Mutational analysis of a minibinder against FliT

The target is the flagellar protein FliT from the Terrabacteria group.

Target sequence: MSSDLDNLKMTYNRIYEVSLQIGQLIDRKLYSELVTFMNKKDQLLNEAGVLIEKLREKNEDVQSLTEICTKIQQQEQANIIALTSIRDEIKKELTKASKNTKLISAYSNTELKQGNILDYRQ

Starting binder sequence: MSEIIIIFLLLLREIVLSGRFVILLKEILELAFEKAEANDDDDDDDDDDADDEKRRIREQLRRVRRFERMAEEADEEVEEEEERRRRRRRRR

All structures and effects on binding described here are computed, not measured.

1. L11V + F21M + F67M leaves predicted binding unchanged. In binder helix 1, Val11 gains contact with target Ile52, while Met21 reaches target Asn79 but loses the phenyl ring's contacts with Ile22, Ile26 and Leu34. In helix 2, Met67 loses target Asp42. Gains and losses may offset each other, and the starting design remains the template.

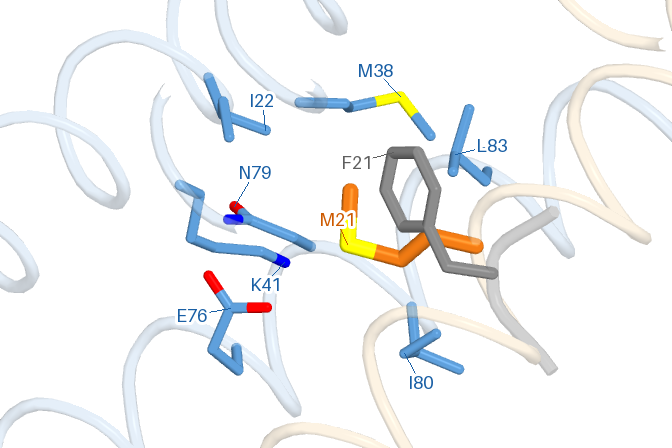
F21M, with the old side chain in gray, the new one in orange and target residues, including Ile22, Met38 and Leu83, in blue. In every panel, a dashed line is a polar contact in that particular model; the text follows the consensus of the predictions, so the two can differ.

2. E14F + I28V + M70R improves predicted binding. Binder Glu14 only grazes target Leu45 and Ile72, whereas Phe14 packs against both, plus Cys69 and Gln73. A ring plausibly suits this largely nonpolar patch better than a charge, although no mutation is tested alone. Binder Val28 loses target Tyr31 and Ile86, and Arg70 brushes target Asn39. This mutant becomes the template.

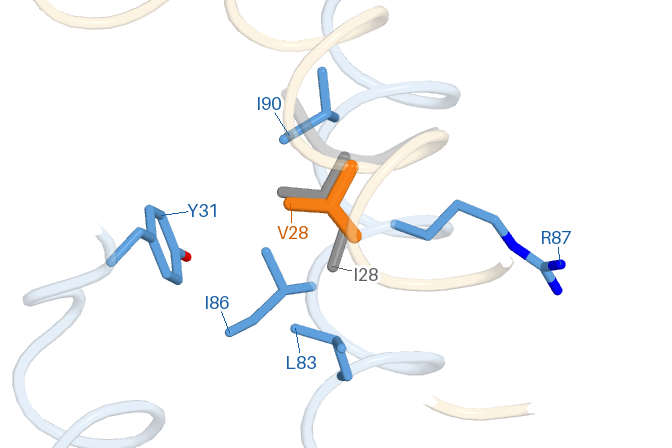
I28V beside target Tyr31, Leu83, Ile86 and Arg87.

3. L11I + R13Q + L24Y sharply reduces predicted binding. Binder Ile11 keeps target Ile52 but loses Leu45 and Ala48, and Gln13 scarcely reaches target Gln73. Binder Tyr24 retains leucine's partners, target Ile80, Leu83, Thr84 and Arg87, so any cost of its bulkier, more polar ring is not evident from the contacts.

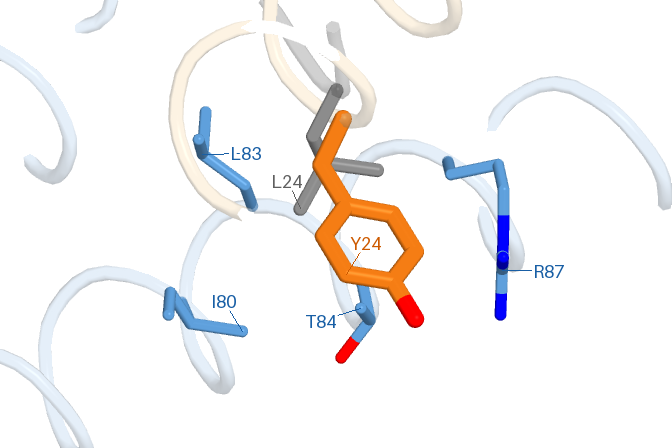
L24Y beside target Ile80, Leu83, Thr84 and Arg87.

4. I7V + L25I + F67I is a much poorer predicted binder. Binder Val7 and Ile25 keep their predecessors' partners, but Ile67 loses target Met38 and Asp42, and binder Arg63 loses its hydrogen bond to the backbone of target Ser32. Helix 2 may sit less well, though these changes only partly explain so large a drop.

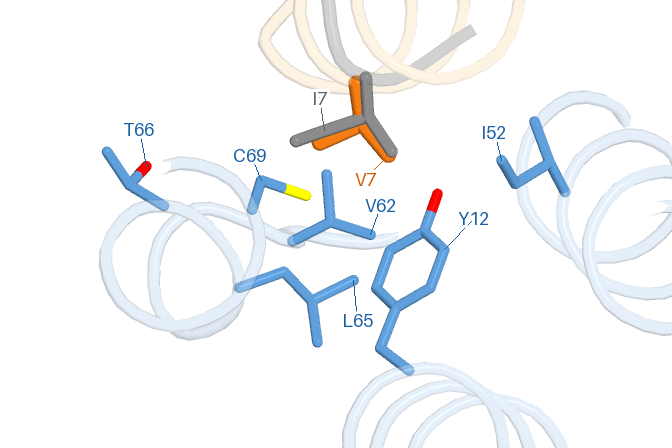
I7V among target Tyr12, Ile52, Val62 and Leu65.

5. F14Q + Q60M + D75E underperforms the template in silico. Of the ring's target partners, binder Gln14 keeps only Ile72. In helix 2, Met60 still lies against target Tyr31 and Ser32, and position 75 makes no lasting contact. Lost packing at position 14 may contribute, but its effect cannot be separated from the others.

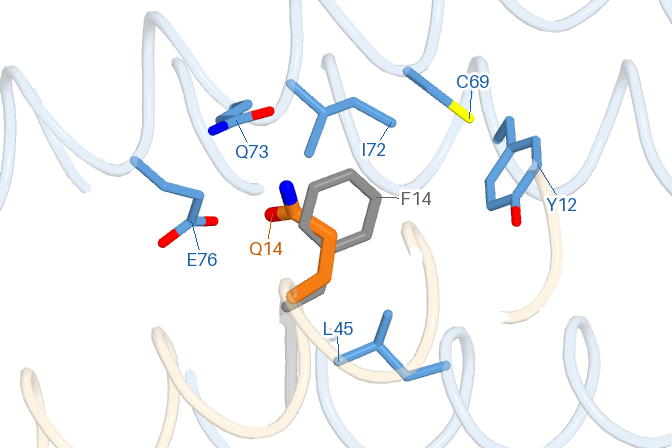
F14Q near target Leu45, Cys69, Ile72 and Gln73.

6. With E3D + I7Q + F14S, predicted affinity is lower. None of the new side chains holds a stable contact, and the binder shifts. Its Ile7 had packed against target Tyr12, Ile52, Val62 and Leu65, so replacing both it and Phe14 with polar residues probably loosens this end of helix 1.

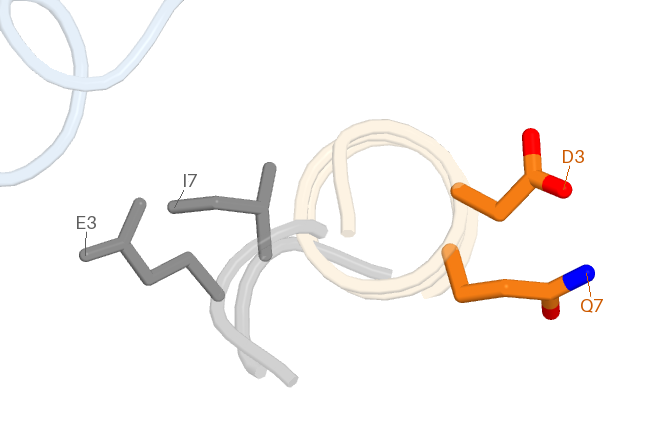
I7Q and E3D, with the old binder laid onto the new pose and no target residue near enough to draw.

7. L10V + L11Y + L25N gives far lower predicted affinity. The binder docks differently: its Val10 now meets target Leu34 and Met38, Tyr11 hydrogen-bonds to target Arg87, and Asn25 to target Gln73. Putting an amide in place of binder Leu25, which lay against target Leu34, Met38 and Leu83, may disfavor the original arrangement.

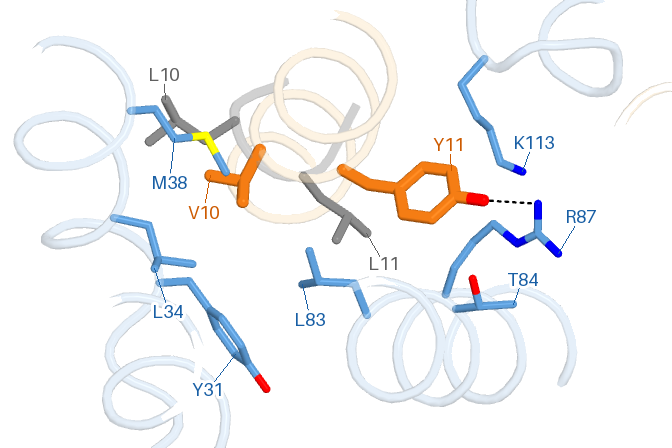
L11Y and L10V near target Leu34, Met38, Leu83 and Arg87, with the old binder laid onto the new pose.

8. For R20K + L24M + L31K, predicted binding is greatly reduced. The mutant cannot be placed reliably, so its contacts are unknown. In the template, binder Arg20 is peripheral, Leu24 packs around target Ile80 and Leu83, and Leu31 meets target Ile90, Lys91 and Leu94. A lysine at 31 would plausibly suit that nonpolar, positively charged site poorly.

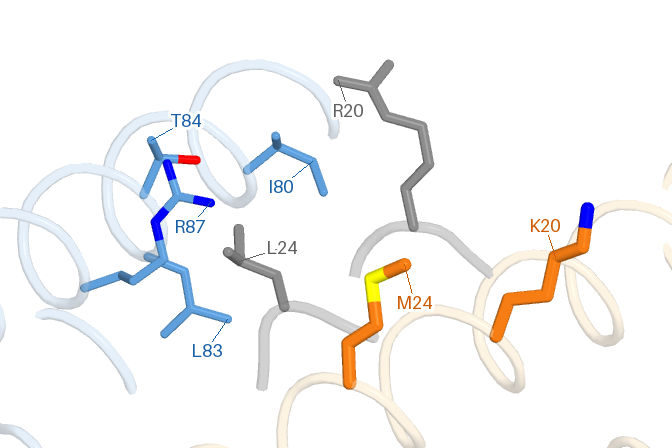
L24M and R20K near target Ile80, Leu83, Thr84 and Arg87, with the mutant laid onto the template's pose.

9. I4A + F67L + R70S is a poorer predicted binder. Binder Ala4 loses target Ile52 and only skims Arg56 and Val62. In helix 2, Leu67 touches target Met38, Asn39 and Asp42 only lightly, and Ser70 makes no lasting contact. Shortening side chains on both helices probably thins the packing.

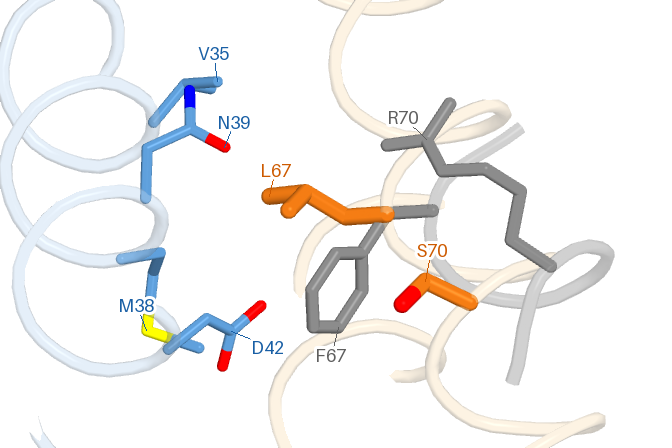
F67L and R70S near target Val35, Met38, Asn39 and Asp42, with the old binder laid onto the new pose.

10. E3P + A32R + F67L outperforms the template in silico. Binder Pro3 removes a negative charge close to target Asp61, probably easing repulsion. Arg32 reaches target Tyr31 and Ile90, where alanine only grazed Ile90. Binder Leu67 packs against target Met38 and Asn39; since mutant 9 also carries it, leucine alone does not ensure a gain. This mutant is the new template.

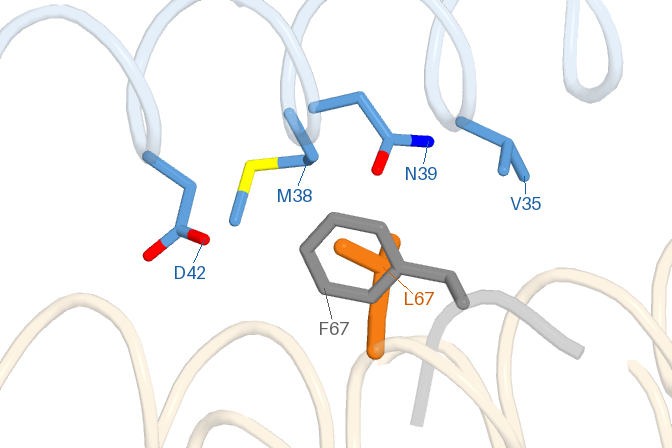
F67L beside target Val35, Met38, Asn39 and Asp42.

11. I7L + L10T + V22T has no clear effect on predicted affinity. Binder Leu7 loses target Tyr12 but keeps Ile52, Val62 and Leu65, suggesting that a similar aliphatic side chain can serve here. Binder Thr10 still meets target Cys69, and Thr22 packs more closely against target Met38. The template is retained.

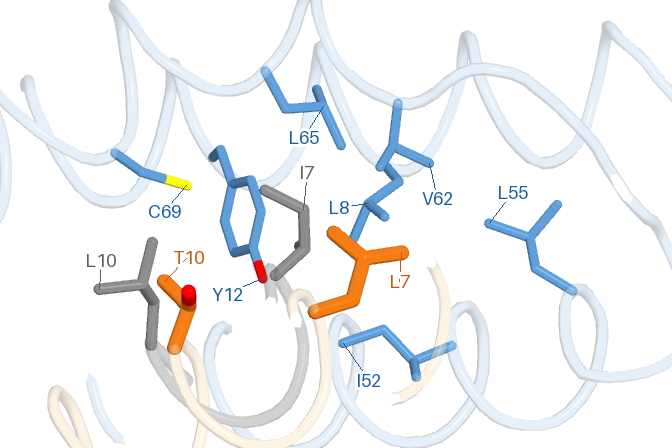
I7L and L10T near target Tyr12, Ile52, Val62, Leu65 and Cys69.

12. L11F + V22T + L25M performs like the template in silico and is not adopted. Binder Phe11 adds target Gly49 to leucine's partners, and Met25 and Thr22 both pack against target Met38. The larger side chains appear to fit, but other contacts disappear, including the salt bridge from binder Glu27 to target Lys91.

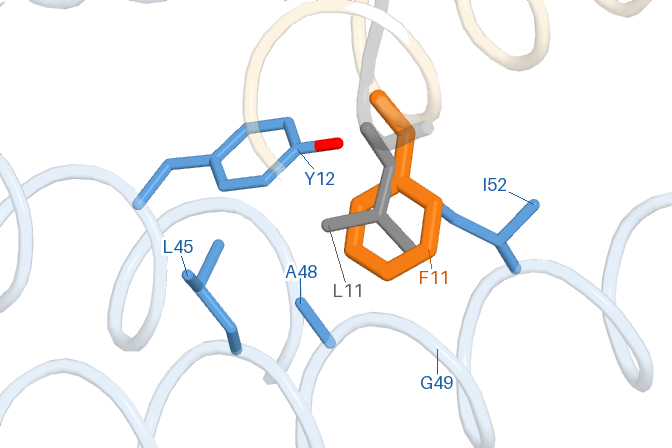
L11F beside target Leu45, Ala48, Gly49 and Ile52.

13. With I4M + F14Q + S18A, predicted binding is essentially unchanged, and the template stays. Binder Met4 keeps target Ile52 and trades Val62 for Leu55, while Ala18, like serine, makes only faint contact. Binder Gln14 packs against target Leu45 alone. The ring is therefore dispensable in this background, which cautions against blaming F14Q alone for mutant 5.

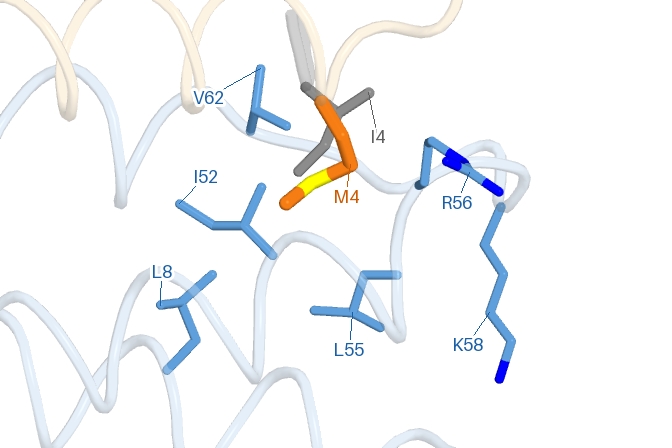
I4M near target Ile52, Leu55, Arg56 and Val62.

14. I7T + L29V + Q60W underperforms by a wide margin in silico. The smaller, more polar binder Thr7 loses target Val62 and Leu65. Binder Val29 no longer reaches target Tyr31, and Trp60 keeps contact with target Ser32 but loses glutamine's hydrogen bond. Binder Val28, Leu31 and Arg32 also shed contacts, suggesting loosening at both ends of the interface.

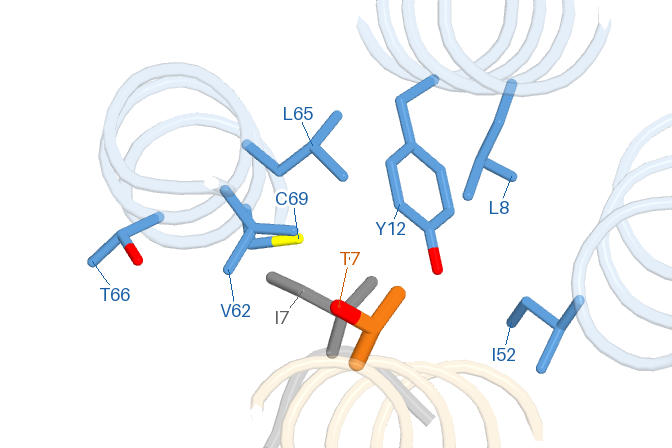
I7T among target Tyr12, Ile52, Val62 and Leu65.

15. Predicted affinity is much lower for F14Y + L24Y + E81N. Binder Tyr14 hydrogen-bonds to the backbone of target Cys69, Tyr24 loses target Thr84 and Arg87, and position 81 stays clear of the target. L24Y is shared with mutant 3, making a poor fit at this position a plausible, though unisolated, cause.

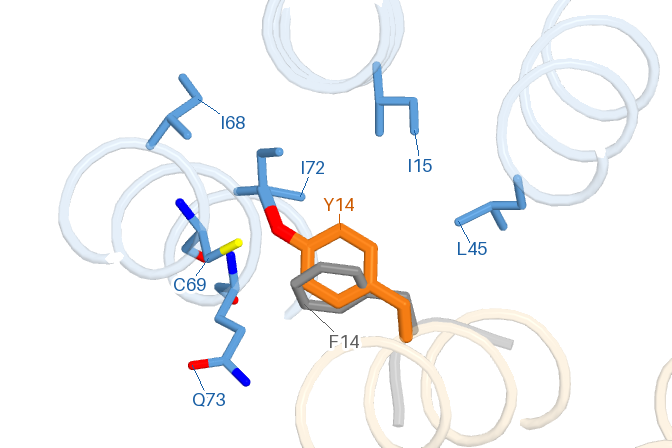
F14Y beside target Leu45, Cys69, Ile72 and Gln73.

16. I7Y + L29F + R63L reduces predicted binding. Binder Tyr7 leaves target Tyr12 and Leu65 for Leu55, Arg56 and a hydrogen bond to the Glu60 backbone, perhaps because the ring is too large for isoleucine's site. Binder Phe29 adds target Val35, but Leu63 cannot make arginine's hydrogen bonds to target Ser32 and Thr36.

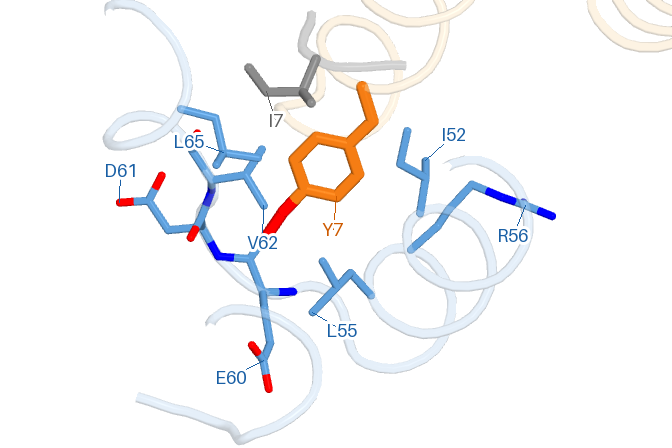
I7Y near target Ile52, Leu55, Arg56, Glu60 and Val62.

17. F14L + L17I + K35E leaves predicted affinity about level. Binder Leu14 keeps target Leu45, Ile72 and Gln73, and Ile17 exchanges target Ile80 for Glu76. Binder Glu35 gives up the salt bridge to target Glu93 and touches Leu94 instead, suggesting that this ion pair is not essential. The template stands.

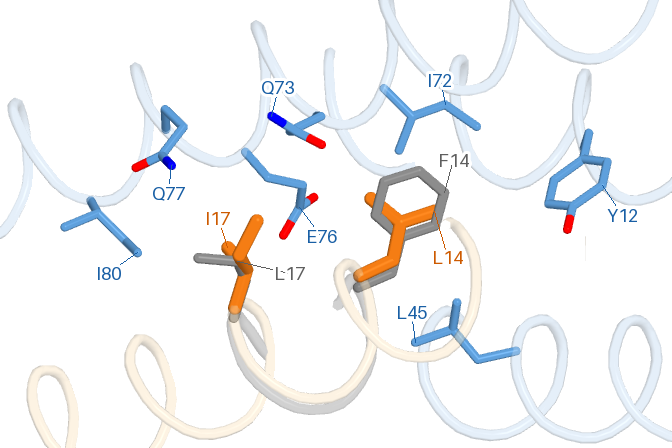
F14L and L17I near target Leu45, Ile72, Gln73, Glu76 and Ile80.

The best predicted binder is mutant 10, which differs from the starting design by E3P + E14F + I28V + A32R + F67L + M70R.

Final sequence: MSPIIIIFLLLLRFIVLSGRFVILLKEVLELRFEKAEANDDDDDDDDDDADDEKRRIREQLRRVRRLERRAEEADEEVEEEEERRRRRRRRR

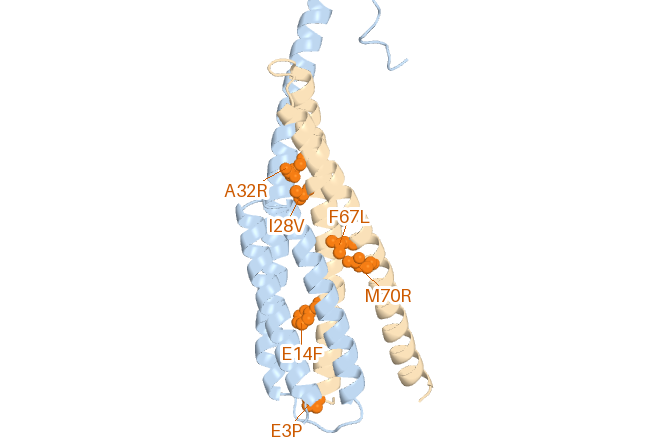
The final complex, with the target in pale blue, the binder in pale orange and side chains that differ from the start as orange spheres.

The predictions favor a long nonpolar face on binder helix 1, although every inference rests on combined mutations. At one end, they favor isoleucine or leucine at binder position 7, against target Ile52, Val62 and Leu65, flanked by sizeable hydrophobic residues at 4 and 11. Position 14, facing target Leu45 and Ile72, accommodates phenylalanine or leucine, and in one background glutamine. Further along, binder Phe21, Leu24, Leu25, Val28 and Leu31 cover the target surface from Leu34 and Met38 through Ile80 and Leu83 to Leu94, with methionine tolerated at 21 and 25.

Around this face, the favored design has no acid near target Asp61 and a long side chain at binder position 32, beside target Tyr31. On helix 2, binder Leu67 rests on target Met38, while Gln60, Arg63 and Arg70 make polar bonds to target Ser32, Thr36, Asn39 and Asp42. Substitutions to avoid, all seen only in poorer predicted binders, include smaller, polar or aromatic residues at binder position 7, tyrosine or methionine at 24, isoleucine or asparagine at 25, lysine at 31, and nonpolar replacements at 60 or 63.